User: The target is a START-like domain-containing protein from Flavobacteriales.

Target sequence: MAKTKVHFEYPMHCQSEILYEYLASAEGLAEWFAEEVVEKGDDFYFSWNGGEPEKATMIRYKPESFVRYRWEVDEGTKNFFEMTIVIDEITNDLSLNITDFADEGDEEEVKQYWDNLIENLQIKLGAA

Starting minibinder sequence: SRRELARQLLAVARGSRGSSRRELLRRLRERYRANAAGQGYFDPAHWQLYRRVDRWARSLPIEELIAFVARVAR

Predicted complex (target, then binder):
């Protein structure tokens, strides 16, 4: 089934170095993305409520700039999710850009998924 | 709860033995959406669980899918 690439943009009120740590490390991801995260090399294992871990691989990255993951179930495809830190050259506003892939008809749920996760991330960064 | 959704998806998978893969995927999506509608708010953990089950349902034979979802439902 064909998937549609989706893009979301979120304002972030933090430094890019700190944000990158929350995107690219097991410790940081466990604060907002999943309940438990274990990192083994470039492989990340995400768990919720003691359930079976789901694996994603960090397939591309540039420190303080972006990280791209591919879920195990998407191996052999072009699908991924990517988190990119963007600083506006004019205003110096920092934003987090999400690229993901949604099945036709699931675009709203994928947006709600990211909206909820990024809200958690924003809260964690504001409390830090 | 996430566990309760997993049990509902397991029941769908078990009831879909002998069904086409397209019909299995449709039933899983309908079950997820009925659960979400009854809950009244969006839960990212429920979406993540459904997405994981849906992705494996596209590639696994039905008995392997059932075994996988049964582990998640524990």

All structures and binding outcomes here are computer predictions rather than measurements.

What does the binder mutation R51I do?

Reply: R51, in binder helix 3, lies against the target's W71. With isoleucine there, predicted binding is reduced, and the starting design remains the template. The variant has no reliable pose, so its contacts are unknown. A short, branched side chain may lack the reach and charge that suit this acidic surface.

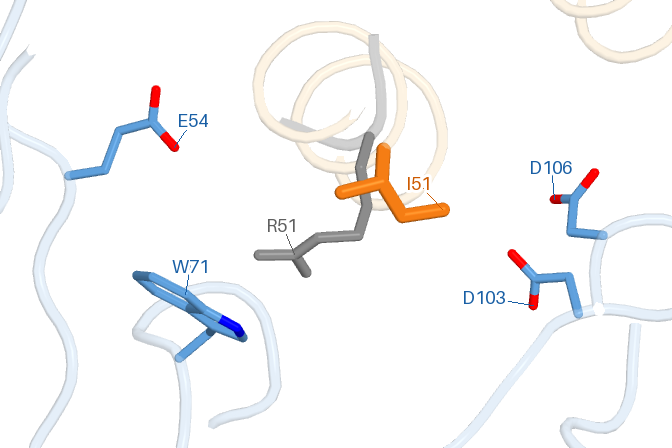
R51I near target E54, W71, D103 and D106, with the old side chain gray, the new one orange and target residues blue. These views use one predicted model apiece and draw its polar contacts as dashes; a bond that most other predictions lack is treated as absent in the text.

User: What about P44A?

Reply: P44, early in binder helix 3, rests on Y113, N116 and L117 of a target helix. Alanine is predicted to impair binding, so the proline stays. The binder cannot be placed with confidence, but a plausible reason is that the proline ring both fits this patch and helps start its own helix.

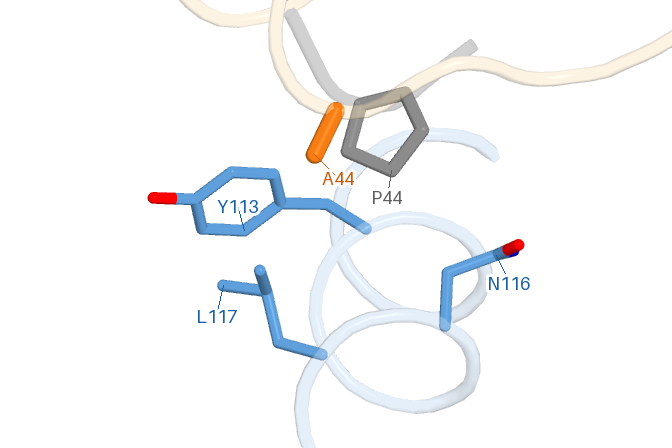
P44A overlaid on the template's pose, beside target Y113, N116 and L117.

User: How do R29Y and R55F fare together?

Reply: R29, in binder helix 2, forms a salt bridge with target D106. R55, in helix 3, pairs with target D103 and touches V73, though it sits near the positive K3. This variant is expected to be a weaker binder and is dropped. Its pose is uncertain. Giving up two salt bridges could explain the loss, but neither mutation can be blamed alone.

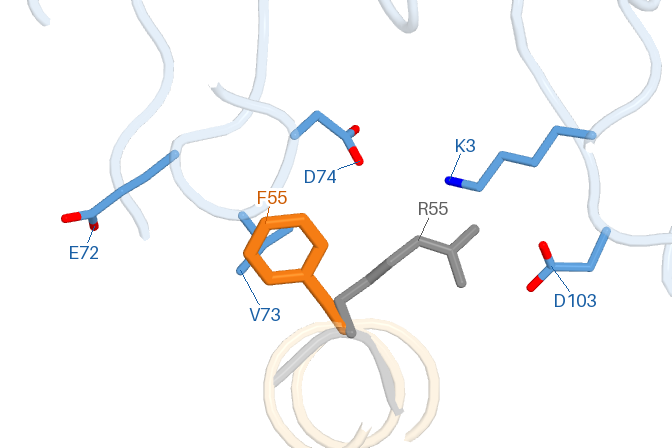
R55F superimposed on the template's pose, with target K3, E72, V73, D74 and D103.

User: And W56H with R58M?

Reply: Both lie in binder helix 3, where W56 contacts target V73, and R58 touches target M1 and pairs with D103. The modelled interface deteriorates, leaving the template as it is. With two mutations and no dependable structure, the cause remains open.

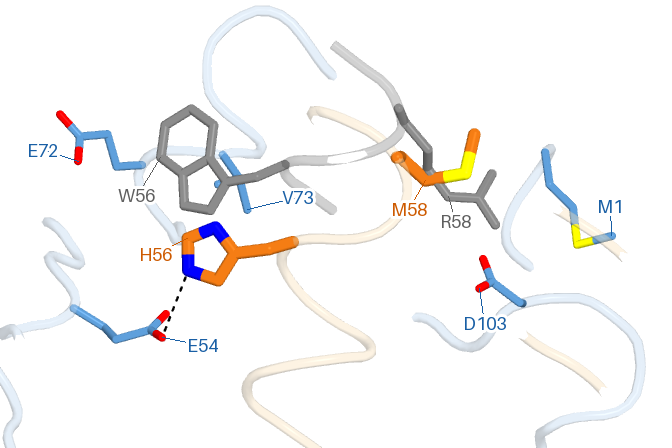
W56H and R58M with target M1, E54, E72, V73 and D103.

User: What happens with R51W?

Reply: This replaces the binder arginine beside target W71 with a large aromatic residue. Predicted binding is reduced, and R51 is retained. No clear pose emerges. Since isoleucine and tryptophan both do worse, hydrophobic bulk seems a poor substitute for a flexible, positive side chain here.

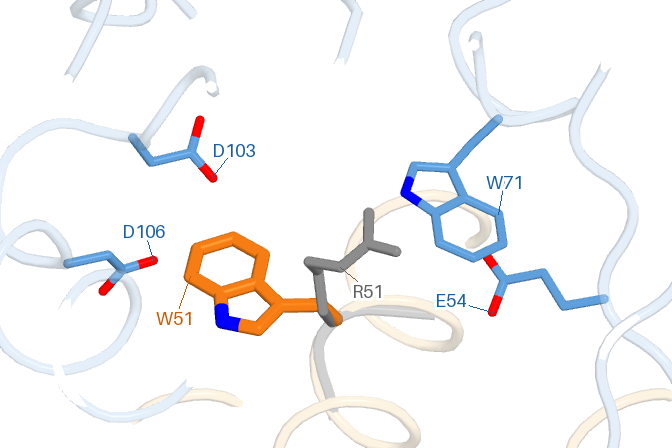
R51W laid over the template's pose, near target E54, W71, D103 and D106.

User: What comes of combining P44R and Q48D?

Reply: Binder P44 sits on target Y113, N116 and L117. Q48, a turn further along, lies against target W48 and W71 and hydrogen-bonds to E54 and Y113. The pair is predicted to impair binding and is not kept. The new contacts are unresolved. Aspartate might be repelled by target E54, and arginine might crowd the proline's site, but their effects cannot be separated.

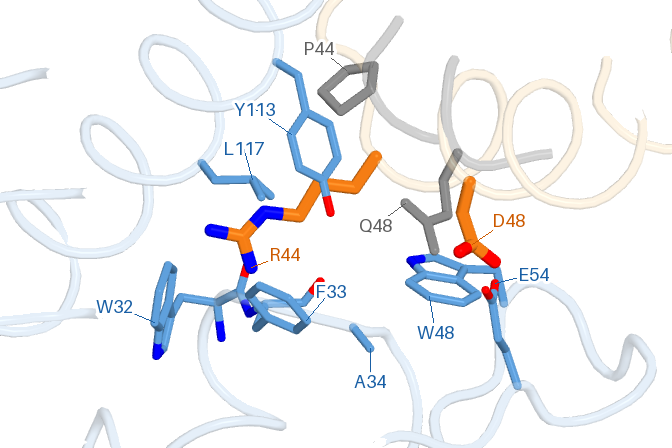
P44R and Q48D overlaid on the template's pose, with target residues including W48, E54, Y113 and L117.

User: How does F42G compare?

Reply: F42, in the binder loop before helix 3, lies across target Q112, Y113 and N116. The glycine variant is expected to be a weaker binder, so it is set aside. Its placement is unreliable, though removing the ring presumably sacrifices packing and loosens the loop.

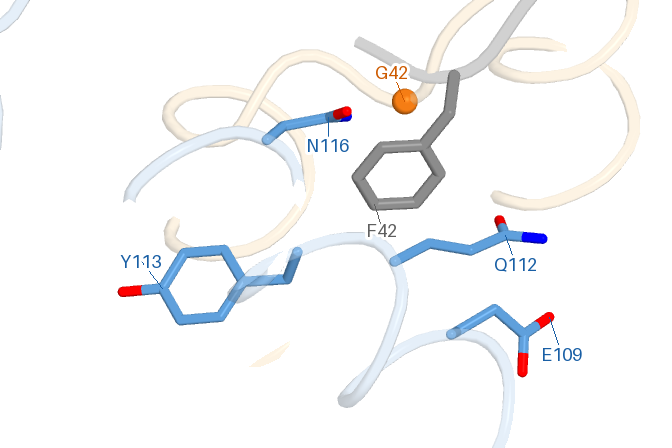
F42G beside target E109, Q112, Y113 and N116.

User: And F42K at the same position?

Reply: Here a long, positive side chain replaces the ring that meets target Q112, Y113 and N116. Again predicted binding is reduced, and F42 stays. There is no trustworthy pose to inspect, but length alone apparently cannot replace a flat aromatic face.

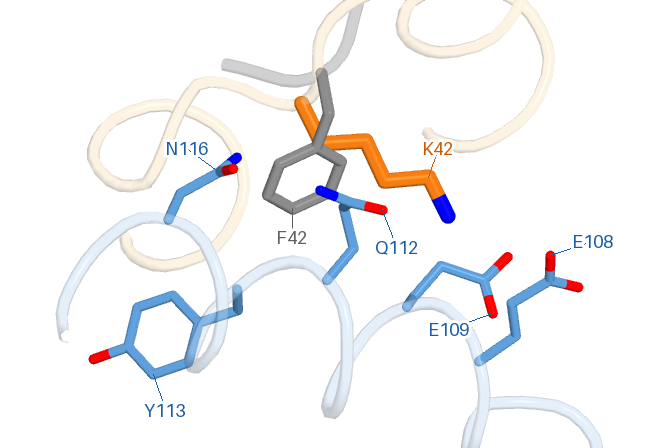
F42K with target E108, E109, Q112, Y113 and N116.

User: What about F42E plus W56E?

Reply: Two binder aromatics become acids: F42, on the target helix around Y113, and W56, on target V73. The modelled interface deteriorates, and neither mutation is adopted. How this variant docks is unclear. The loss fits the other F42 variants, although added negative charge at either site could contribute against so acidic a target.

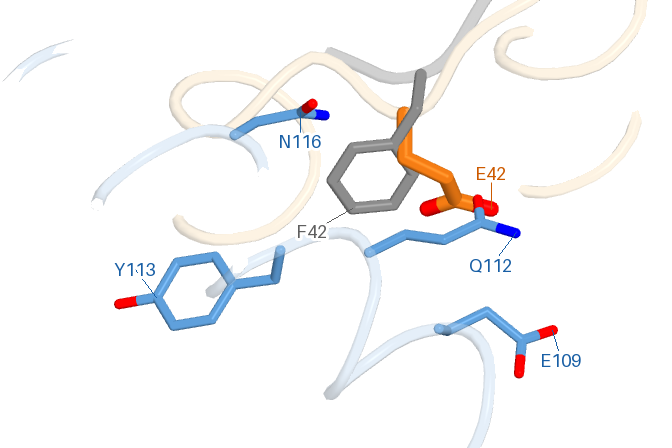
F42E near target E109, Q112, Y113 and N116.

User: What does W56S do alone?

Reply: It removes the binder tryptophan that leans on target V73. Predicted binding is greatly improved, and this variant becomes the template. S56 only grazes V73, so its own contacts do not explain the gain. Perhaps the bulky ring hinders the seating of helix 3. The histidine and glutamate variants each carry a second mutation, so they do not test that idea.

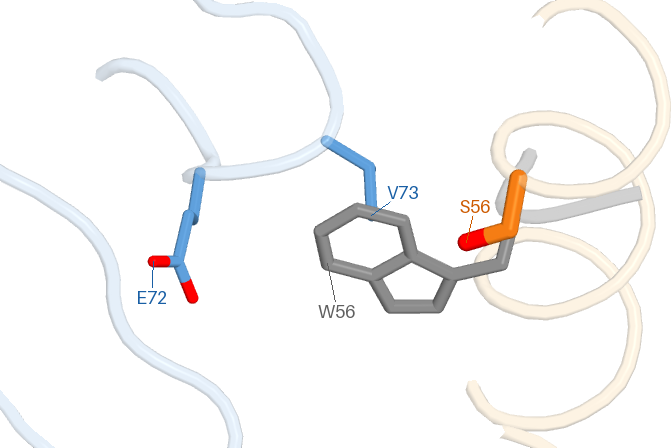
W56S beside target E72 and V73.

User: On that template, how do P44L and R52N fare?

Reply: Binder P44 contacts target Y113, N116 and L117. R52, in helix 3, rests on target E54 and hydrogen-bonds to the backbone of E52 and P53. The variant is expected to be a much weaker binder and is discarded. L44 keeps target Y113 and N116 but loses L117, while N52 trades the backbone bonds for a hydrogen bond to target E54. Binder Q48 also loses its bond to E54. Poorer packing, a thinner polar network or both may be responsible.

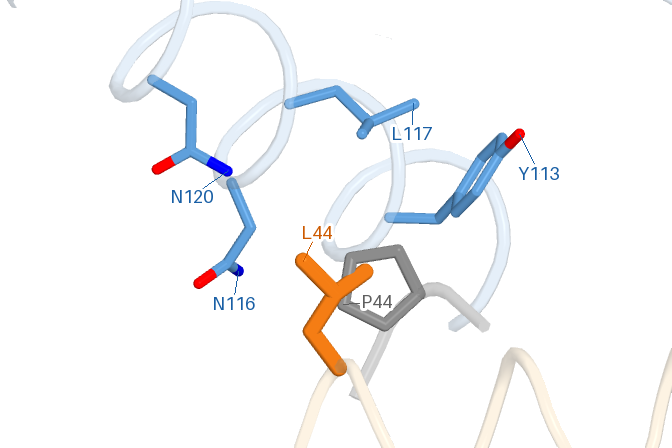
P44L with target Y113, N116, L117 and N120.

User: What about reversing a charge with R58E?

Reply: In this template, binder R58 only brushes target M1 and D103. The reversal is predicted to improve binding greatly, and R58E joins W56S in the template. E58 settles against target M1 and forms a salt bridge with K3, despite the nearby negative D103.

The binder's arginines also rearrange. R51 leaves target E54 and W71 for a salt bridge with D100, both R51 and R55 hydrogen-bond to the target backbone at F101, and R52 loses its backbone bond to target E52. The gain probably reflects both the pairing with K3 and this wider shift.

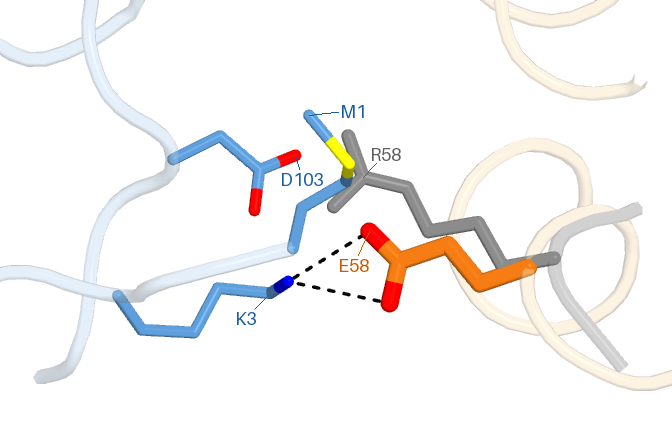
R58E among target M1, K3 and D103.

User: What is the effect of S59R?

Reply: S59, in binder helix 3, has no consistent contact with the target. Predicted binding is essentially unchanged, so serine stays. The arginine just skims target V73, suggesting that this position is too peripheral to matter much.

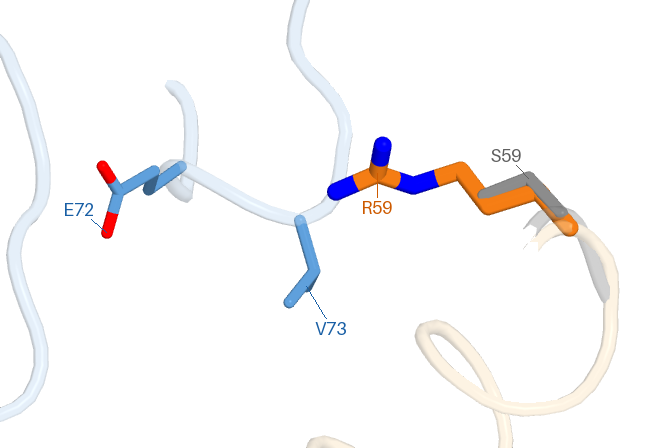
S59R near target E72 and V73.

User: And W47F?

Reply: W47, in binder helix 3, nestles against target D106, E109, V110 and Y113. The modelled interface holds about steady, and the template keeps W47. Phenylalanine preserves all of those contacts except D106, which now accepts a hydrogen bond from binder Y50. Binder R51 loses its backbone bond to target F101. The smaller ring seems to supply the packing that counts.

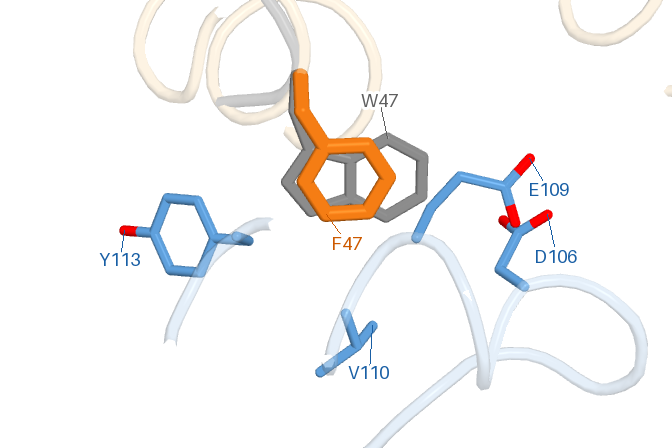
W47F with target D106, E109, V110 and Y113.

User: How about L25K?

Reply: L25, in binder helix 2, touches target M1. The variant is expected to bind about as well as the template and is not carried forward. Lysine gives up that contact and sits near the like-charged target K3. Neither seems costly, perhaps because this edge is flexible and exposed to water.

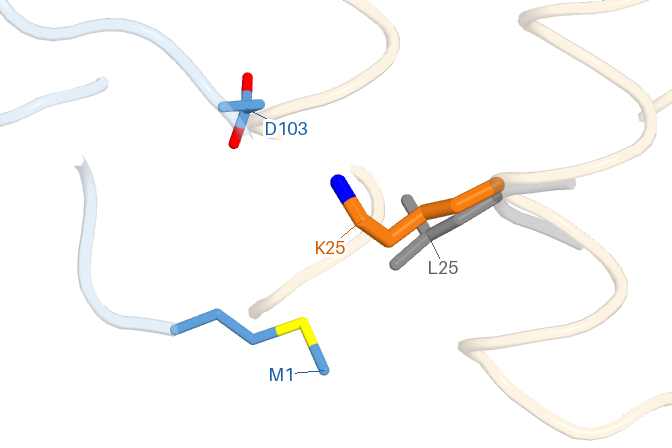
L25K beside target M1 and D103.

User: What if W47F is paired with D54Y?

Reply: Binder W47 contacts target D106, E109, V110 and Y113, while D54, also in helix 3, lies close to another acid, target D103. Predicted binding is improved, and both mutations enter the template. F47 keeps the three helical contacts, and Y54 lies against D103.

Elsewhere, binder Y50 hydrogen-bonds to target D106, and binder R29 and F42 gain contacts with target G105 and N116, respectively. Binder Q48 and R51 lose their hydrogen bonds to target Y113 and F101. Because W47F alone is neutral, D54Y probably drives the gain by replacing repulsion with packing, though the two may cooperate.

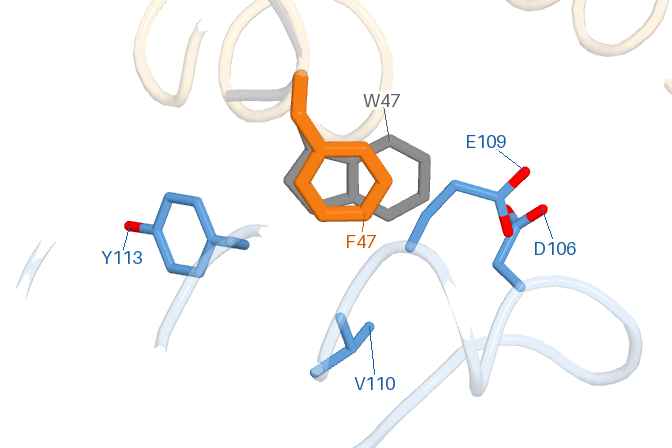
W47F in the paired variant, with target D106, E109, V110 and Y113.

User: What do R2Y and Y54R do together?

Reply: R2, in binder helix 1, touches target W48 and forms a salt bridge with target E54, while binder Y54 rests on target D103. Predicted binding stays about level, so the template stands. Y2 loses the salt bridge but contacts target W48 and N49, and R54 still lies against D103. Avoiding an acid at binder position 54 may matter more than having a ring, although the mutations could offset each other.

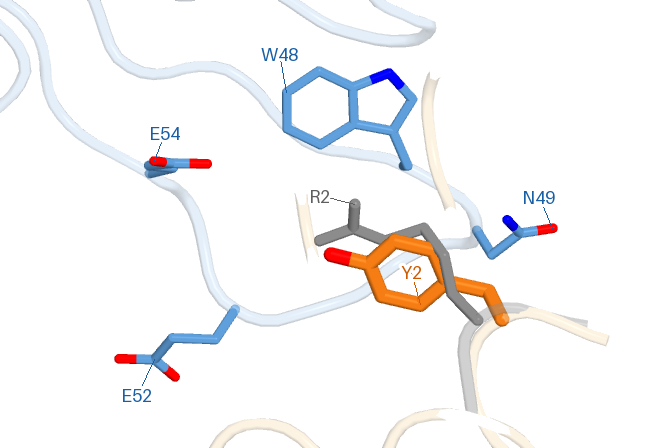
R2Y near target W48, N49, E52 and E54.

User: And Y50F with R71K?

Reply: Y50, in binder helix 3, touches and hydrogen-bonds to target D106. R71, in helix 4, scarcely reaches target E52. The modelled interface is about as good as before, and neither mutation is kept. F50 loses the hydrogen bond and most of its contact, while K71 comes to rest against target E52. Either the hydroxyl contributes little or the lysine compensates.

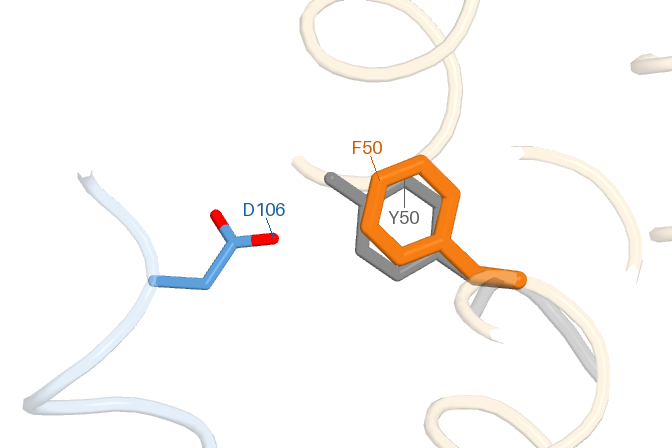
Y50F beside target D106.

User: Which design ranks best overall, and what does this target want from a binder?

Reply: The best carries W47F, D54Y, W56S and R58E, and is expected to be a far stronger binder than the starting design, with a confidently modelled interface.

Final sequence: SRRELARQLLAVARGSRGSSRRELLRRLRERYRANAAGQGYFDPAHFQLYRRVYRSAESLPIEELIAFVARVAR

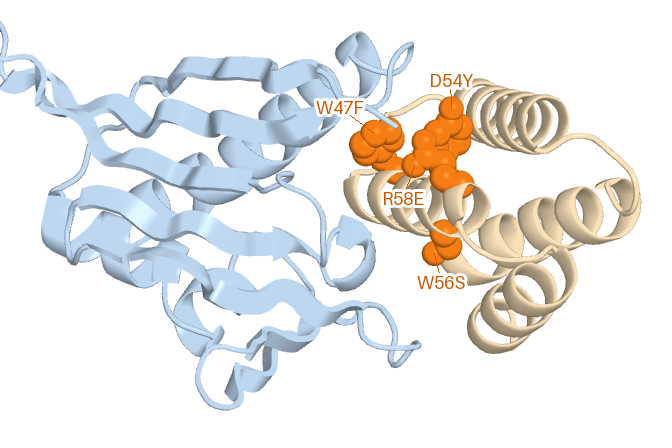
The whole final complex, with the target pale blue, the binder pale orange and side chains that differ from the start as orange spheres.

The predictions favor an interface built on binder helix 3 and the loop before it. Phenylalanine at 42, proline at 44 and either phenylalanine or tryptophan at 47 cover the target helix around Y113. Binder Q48 and R52 meet target E54, while binder R29, R33, R51 and R55 pair with target acids, including D100, D103, D106 and E109. Of these polar residues, only R51 is tested alone.

Further along helix 3, the predictions favor tyrosine, or possibly arginine, over aspartate at 54, a small serine over tryptophan at 56, and glutamate at 58 to meet target K3. Binder positions 25 and 59 appear tolerant, as do 2, 50 and 71 in paired mutations. The changes to avoid are removing the ring at 42, replacing P44, exchanging R51 for a hydrophobic residue, and assuming that a mostly acidic target wants positive charge everywhere.